Substitutions in a helical minibinder against a bacteriophage protein

A histidine near the end of the target chain stood out in this site, its ring offering both a packing surface and a hydrogen-bonding partner beside a stretch of hydrophobic helix. The target was a bacteriophage protein from Pseudomonadota, and the starting design was an 85-residue minibinder. All structures and outcomes described here were computed rather than measured.

Target sequence: MANSMTEHSRKLRSKTANEYNKRMLAEGKVKQFSVRMETPVADEFVAILAEIGGKKAEAIKKLCEIYRQHQA

Starting design: MSRRARRQRRQLFEYVRILTGFIAAFERLLASGELSAGGPGLSAAQAARNAAERRLIQRLVRTLRLMRRMLRRQIRELEEADADD

The predicted pose of the binder on its target:
């Protein structure tokens, strides 16, 4: 692990918010389209996600769990 | 409408349906009383946590509704652009 700190750091950082989003798209768990909100709305959504779980992946998972618990 | 535009339109409709489902689920949570700040037997600390969580979910619903409105606008723009051709 420590022998290639840059390589391990890159591996860990590949699971950052940007890499998380790319992986979720590849796995079909989320969809990304060119019409995503890169406006104050998108920023507010990201801020809400940060308040919910800290990391986007955990926040999105929690939102899905709430959805399933309260869907008809 | 072109094949690409139809595919994009279907994708946008799919996202609108997903957002609608999430909005409905979170509105159901807000109506359920689970996040009530004034329920019987609630400690002041629990009431404060419920109120904060309630406000966060309300912000989320508002944001999801704005996202849905923007997607619906994009669908209309896509349809109008195709009609002009």
């Amino acid at each position: 692990m420590a022998n290639s700190m840059t390589e391990h750091s890159r591996k860990l950082r590949s699971k950052t918010a940007n890499e998380y989003n790319k992986r979720m798209l590849a796995e079909g768990k989320v969809k990304q389209f060119s019409v995503r909100m890169e406006t104050p709305v998108a920023d507010e959504f990201v801020a809400i996600l940060a308040e919910i779980g800290g990391k986007k992946a955990e926040a999105i998972k929690k939102l899905c769990e709430i959805y399933r618990q309260h869907q008809a | 409408m072109s094949r690409r535009a139809r595919r994009q339109r279907r994708q946008l409709f799919e996202y609108v349906r997903i957002l609608t489902g999430f909005i409905a689920a979170f509105e159901r949570l807000l109506a359920s009383g689970e996040l009530s700040a004034g329920g019987p037997g609630l400690s002041a600390a629990q009431a404060a946590r419920n109120a904060a969580e309630r406000r966060l979910i309300q912000r989320l619903v508002r944001t999801l509704r704005l996202m849905r409105r923007m997607l619906r606008r994009q669908i209309r723009e896509l349809e109008e652009a195709d009609a002009d051709d």

The binder's first helix lay against target Leu63, Cys64, Ile66, Tyr67 and that histidine, His70. Its second helix covered target Met37, Val41, Phe45 and Ile48. Below, residues belong to the binder unless marked as the target's, and the starting design served as the first running best.

1. The first mutant combined F26L, L66V and Q74S. Phe26 had packed against target Leu63 and Ile66, and Leu66 against target Val41, while Gln74 had no steady partner. The mutant ranked lower than the running best and could not be placed reliably on the target. Shrinking two hydrophobic side chains may have loosened both helices' fit.

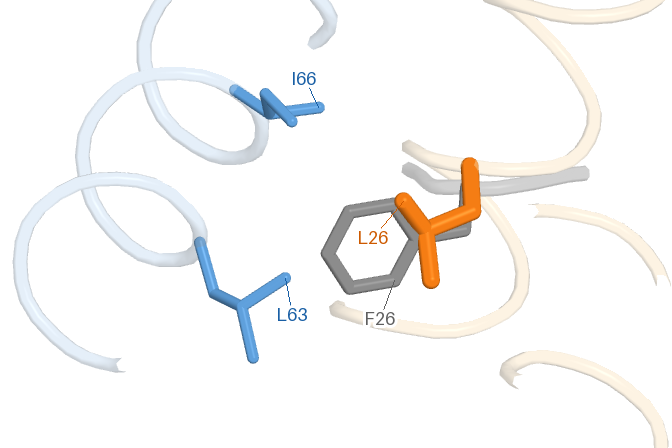
F26L is shown beside target Leu63 and Ile66, with the old side chain gray, the new one orange and target residues blue. Only one of the repeated predictions is pictured each time, with dashes for its possible hydrogen bonds; the text counts only contacts that most of the models share.

2. G21E and R28K accompanied F26L. Gly21 had grazed target Tyr67, Arg28 had lain against target His70 and hydrogen-bonded to its backbone, and Phe26 had covered target Leu63 and Ile66. The calculation strongly disfavored this mutant, leaving its position uncertain. Lysine lacks arginine's flat guanidinium group and leucine lacks a ring, so either loss could have mattered.

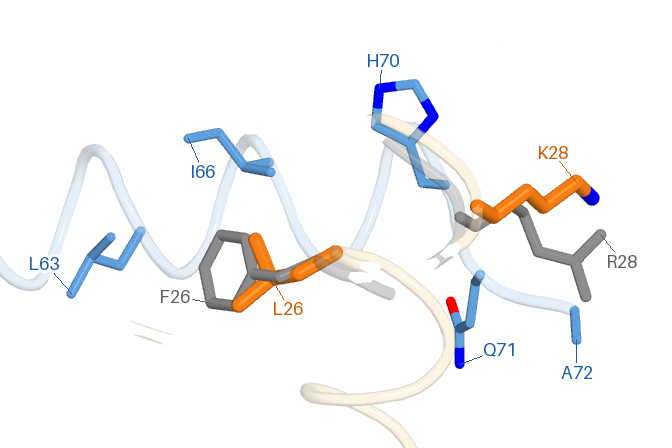
R28K and F26L are shown with target Leu63, Ile66 and His70.

3. L12Y, F26V and L29Y all changed the first helix. Leu12 had no regular contact, Phe26 had met target Leu63 and Ile66, and Leu29 had touched target His70. This was a far poorer predicted binder, with no dependable binding geometry. Valine was plausibly too short to replace the phenyl ring, though the tyrosines may have contributed.

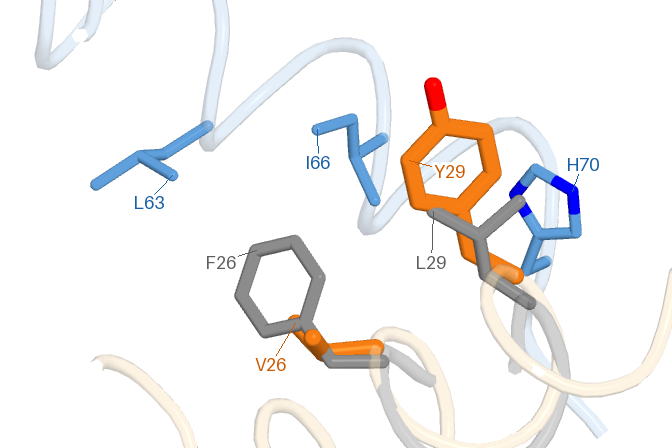
L29Y and F26V appear with target Leu63, Ile66 and His70.

4. The next mutant carried A25F, L60F and Q74V. Ala25 had sat against target Tyr67 and His70, Leu60 among target Phe45, Ile48 and Leu63, and Gln74 without a partner. It underperformed badly in silico, and no trustworthy complex emerged. Large rings at two already packed positions may have pushed the proteins apart.

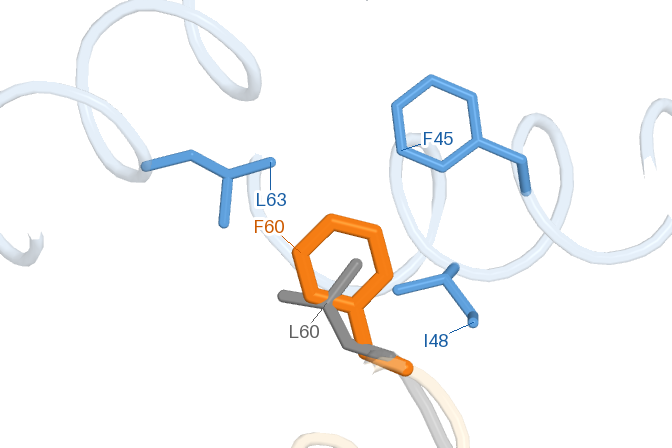
L60F is overlaid on the earlier pose, beside target Phe45, Ile48 and Leu63.

5. L29F, G38D and M70Q came together. Leu29 had touched target His70, Gly38 in the loop had no steady contact, and Met70 had rested on target Met37 and Val41. The mutant ranked far higher and became the running best, carrying all three substitutions forward. Phe29 reached target Ile66 as well as His70, while Asp38 stayed unengaged. Gln70 packed against target Met37 and Glu38, hydrogen-bonding to the latter's backbone and side chain, and Gln74 gained a bond to the backbone of target Arg36. Broader packing at one end and polar anchoring at the other probably helped, although no substitution was tested alone.

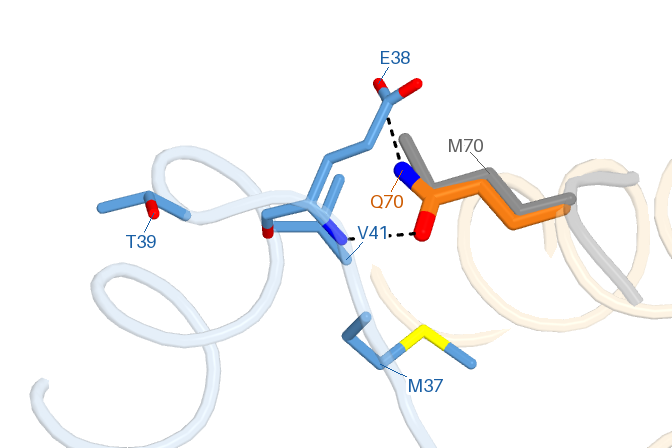
M70Q is shown with target Met37, Glu38, Thr39 and Val41.

6. L56I, L60G and M67I altered the second helix. Leu56 had contacted target Ile48 and Glu51; Leu60, target Phe45, Ile48 and Leu63; and Met67, target Met37, Val41 and Phase45. The mutant ranked far below the new running best. Ile56 kept only target Glu51, Gly60 merely brushed target Ile48, and Ile67 lost target Phe45. Thinner packing across the hydrophobic center was the likely cause.

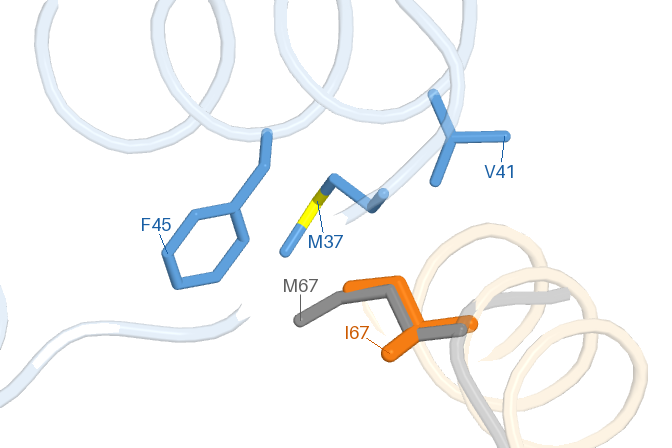
M67I appears with target Met37, Val41 and Phase45.

7. F13E and D82A replaced one residue in each helix, neither in steady contact with the target. The ranking was essentially unchanged, and the substitutions were not kept. Glu13 and Ala82 also found no partners, which probably explained the indifference.

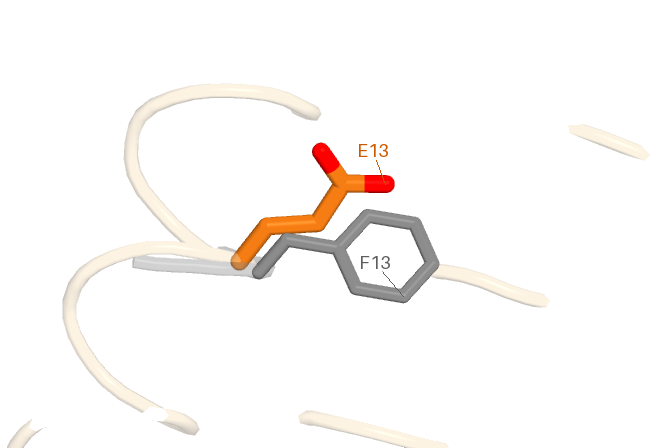
F13E is shown with no target residue close enough to draw.

8. F26K and F29H replaced rings that had shared target Ile66, with Phe26 also touching target Leu63 and Phe29 target His70. The pair was heavily disfavored by the calculation, and its contacts could not be assigned. Placing lysine's charge on a nonpolar patch was probably costly, since burial strips away its water.

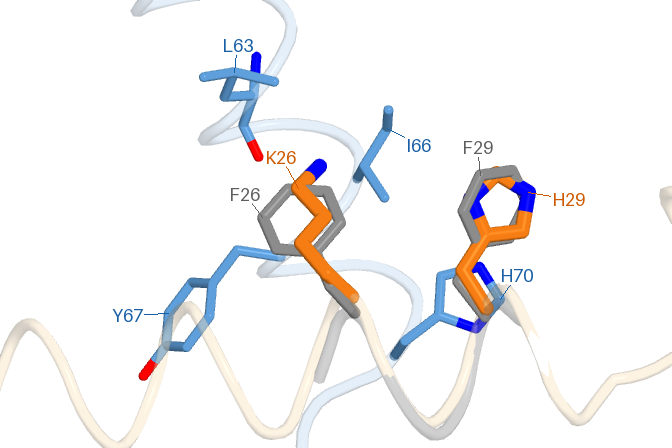
F26K and F29H are overlaid on the earlier pose, near target Leu63, Ile66, Tyr67 and His70.

9. Y15L and Q74A changed residues facing the target's loop, where Tyr15 had packed against target Val35 and Gln74 had bonded to the backbone of target Arg36. A poorer predicted binder resulted. Leu15 scarcely reached target Val35, and Ala74 could not make the hydrogen bond. A new contact between Leu71 and target Val35 apparently did not compensate.

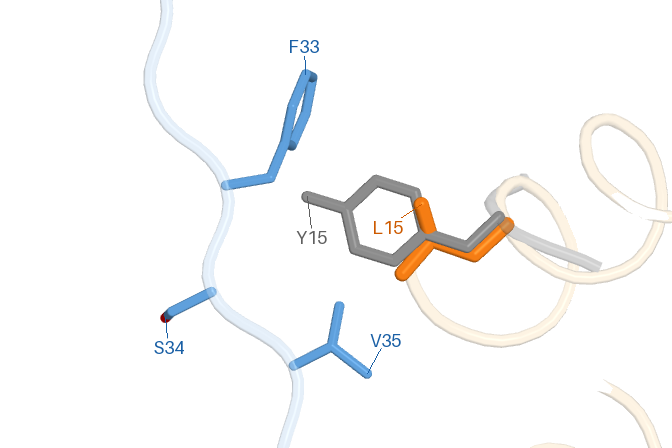
Y15L is shown with target Phe33, Ser34 and Val35.

10. E14R and E27Q replaced two first-helix glutamates that had no lasting target contacts. The mutant ranked about level with the running best, which was retained. Neither new residue engaged the target, suggesting that charge mattered little here.

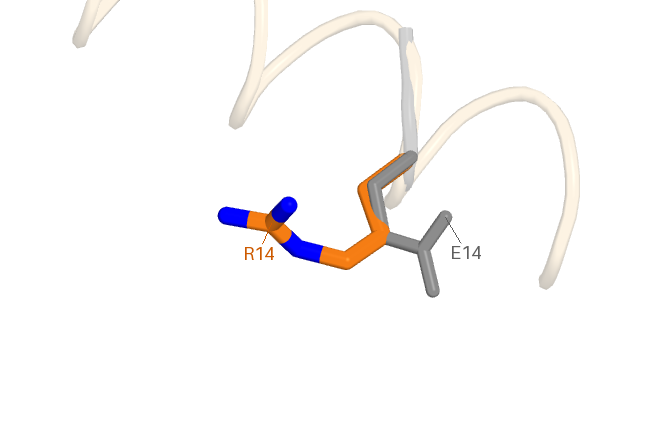
E14R appears with no target residue in drawing range.

11. Y15Q, F26V and L60V were combined. Tyr15 had met target Val35, while Phe26 and Leu60 had converged on target Leu63 from separate helices. The mutant underperformed by a wide margin in silico, without a well-defined placement. Shortening both neighbors of target Leu63 may have left a cavity.

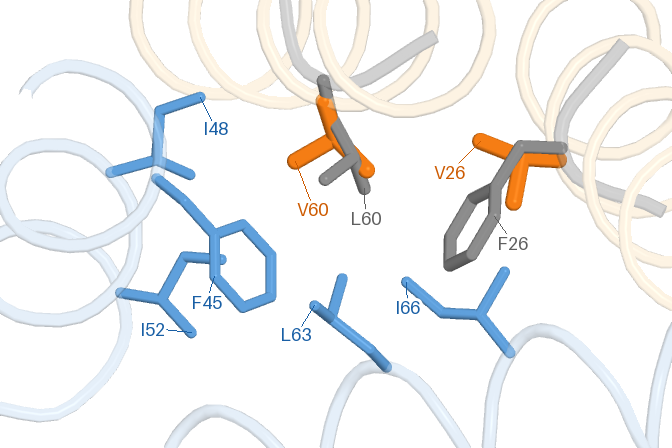
L60V and F26V are shown with target Phe45, Ile48, Leu63 and Ile66.

12. F22M was paired with M67R. Phe22 had lain against target Cys64 and Tyr67, and Met67 against target Met37, Val41 and Phase45. This mutant ranked far lower, and its binding mode was unresolved. Charged arginine probably suited that oily patch poorly, though losing the Phe22 ring could also have hurt.

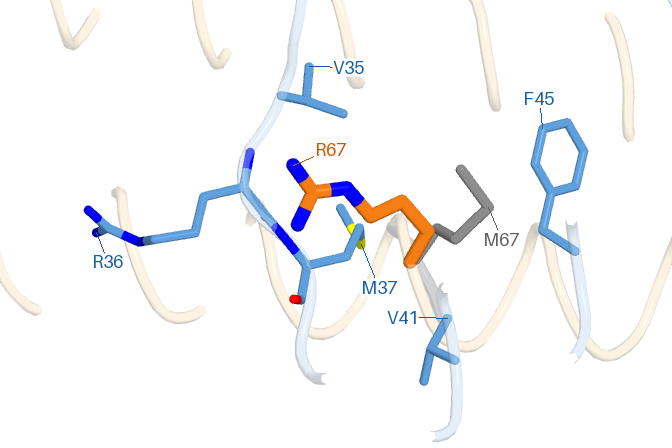
M67R is overlaid on the earlier pose, beside target Met37, Val41 and Phase45.

13. E34N and L56T came next. From the loop, Glu34 had hydrogen-bonded to target His70, while Leu56 had packed against target Ile48 and Glu51. The calculation disfavored the mutant. Asn34 only grazed target His70, and Thr56 bonded to target Glu51 but lost target Ile48. The new hydrogen bond seemingly did not repay those losses.

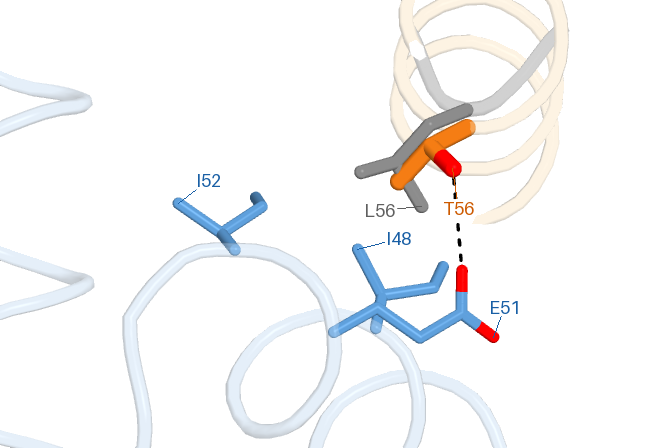
L56T appears with target Ile48, Glu51 and Ile52.

14. L64Y, Q70E and Q74R lay along the second helix. Leu64 had brushed target Phe45, and Gln70 and Gln74 had hydrogen-bonded to target Glu38 and Arg36, respectively. The result was a much poorer predicted binder with no reliable orientation. Glutamate lacks glutamine's amide donor and may have repelled target Glu38, although its effect was not isolated.

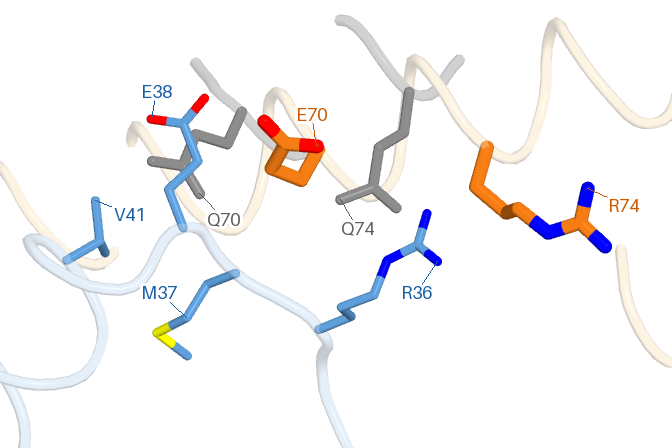
Q70E and Q74R are shown with target Arg36, Met37, Glu38 and Val41.

15. F26L, L56A and Q70E spanned the interface. Phe26 had covered target Leu63 and Ile66, Leu56 target Ile48 and Glu51, and Gln70 target Met37 and Glu38. The mutant ranked much lower, and the modelled complex was too uncertain to interpret. Reduced packing and charge repulsion may have added up.

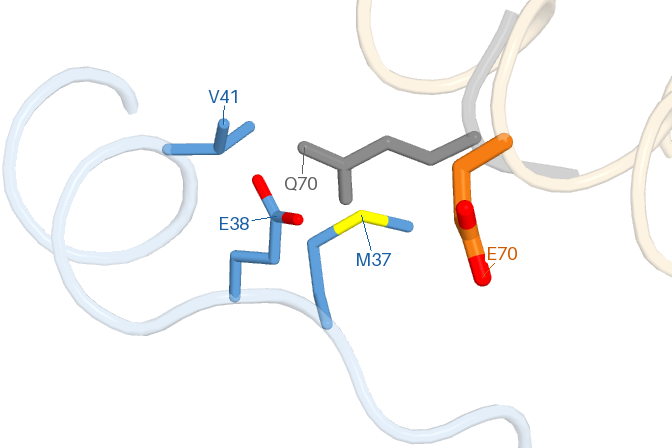
Q70E appears with target Met37, Glu38 and Val41.

16. F29L, L60V and Q70F were made together. Phe29 had touched target Ile66 and His70, Leu60 had met target Phe45, Ile48 and Leu63, and Gln70 had bonded to target Glu38. The calculation showed no clear preference, so the running best stayed. Leu29 kept only target His70, Val60 kept only target Ile48, and Gln74 lost its hydrogen bond. Phe70, however, spread across target Arg36, Met37 and Glu38, perhaps offsetting those losses.

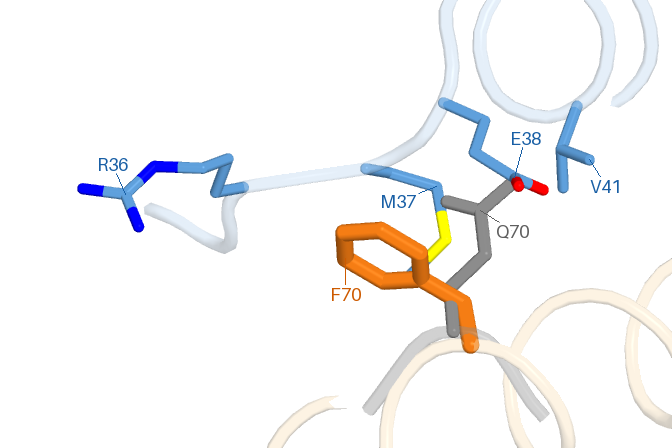
Q70F is shown with target Arg36, Met37, Glu38 and Val41.

17. F22V joined L56A. Phe22 had contacted target Cys64 and Tyr67, and Leu56 target Ile48 and Glu51. In silico, the mutant greatly underperformed. Val22 retained only target Tyr67 and Ala56 only target Glu51, while Leu60 and Thr63 both lost target Phe45. Although Glu53 gained a salt bridge to target Lys62, the smaller side chains seemed to have shifted the binder into a poorer fit.

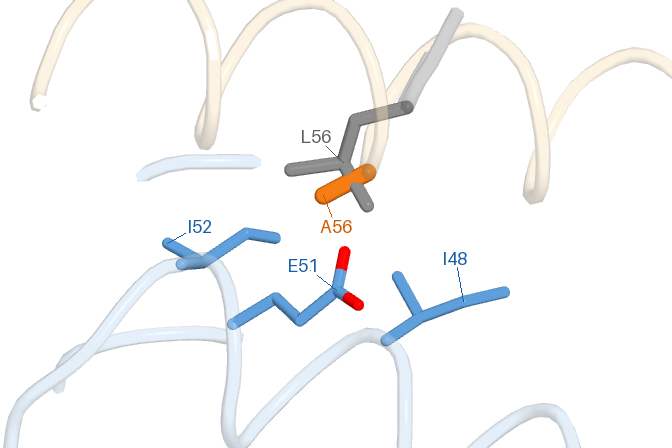
L56A appears with target Ile48, Glu51 and Ile52.

18. F22M returned with L64R. Phe22 had rested on target Cys64 and Tyr67, and Leu64 had lightly touched target Phase45. The mutant was strongly disfavored by the calculation and had no credible docked arrangement. The missing ring, a charge near the hydrophobic center, or both could have been responsible.

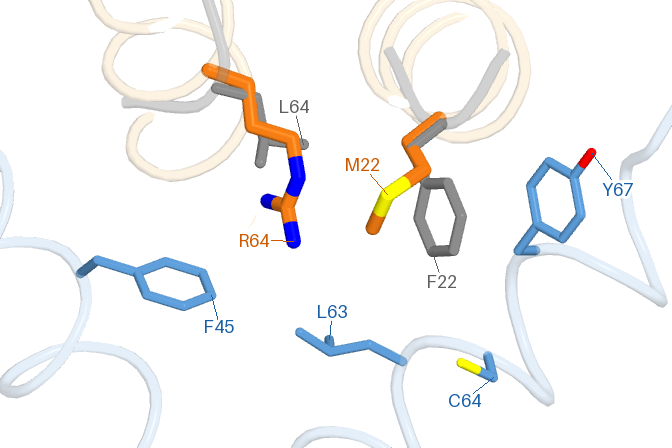
L64R and F22M are overlaid on the earlier pose, near target Phe45, Leu63, Cys64 and Tyr67.

19. A24P and E27Q changed first-helix residues without steady target contacts. This mutant outperformed the running best in silico and replaced it. Neither new residue engaged the target. Leu71 gained target Val35, but it had also done so in lower-ranked mutants, so the contacts did not explain the result. E27Q had made little difference alongside E14R, which hinted at a role for the proline without isolating it.

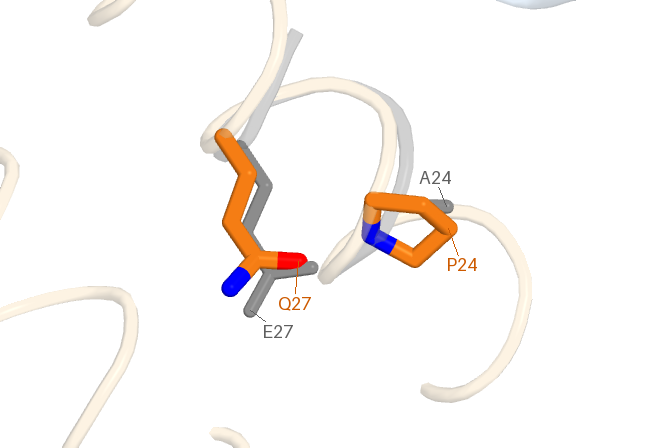
A24P and E27Q are shown with no target residue near enough to draw.

The best design overall was mutant 19, which carried A24P, E27Q, L29F, G38D and M70Q. It ranked far above the start, and its interface was predicted with confidence.

Final design: MSRRARRQRRQLFEYVRILTGFIPAFQRFLASGELSADGPGLSAAQAARNAAERRLIQRLVRTLRLMRRQLRRQIRELEEADADD

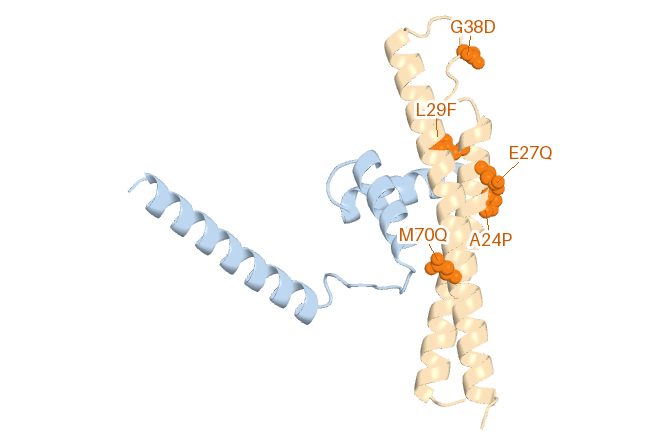
The final complex is shown with the target pale blue, the binder pale orange and side chains differing from the start as orange spheres.

For this target, the predictions favored a well-filled hydrophobic center. On the first helix, that meant aromatic rings at positions 22, 26 and 29 against the target's Leu63 to His70 stretch, with a small residue at 25. On the second, it meant long nonpolar side chains at 56, 60 and 67 over target Ile48, Phase45 and Met37, although valine at 60 was tolerated in one combination.

Around the rim, the favored design supplied polar partners: Arg28 and Glu34 for target His70, Arg59 for target Glu44 and Glu51, and Arg73 for target Glu38. Tyr15, Gln70 and Gln74 bonded to the backbone of the target's loop, and phenylalanine appeared to be a possible alternative at 70. The predictions disfavored combinations that shrank 22, 26 or 56, put rings at both 25 and 60, introduced positive charge at 26, 64 or 67, or set glutamate at 70 beside target Glu38.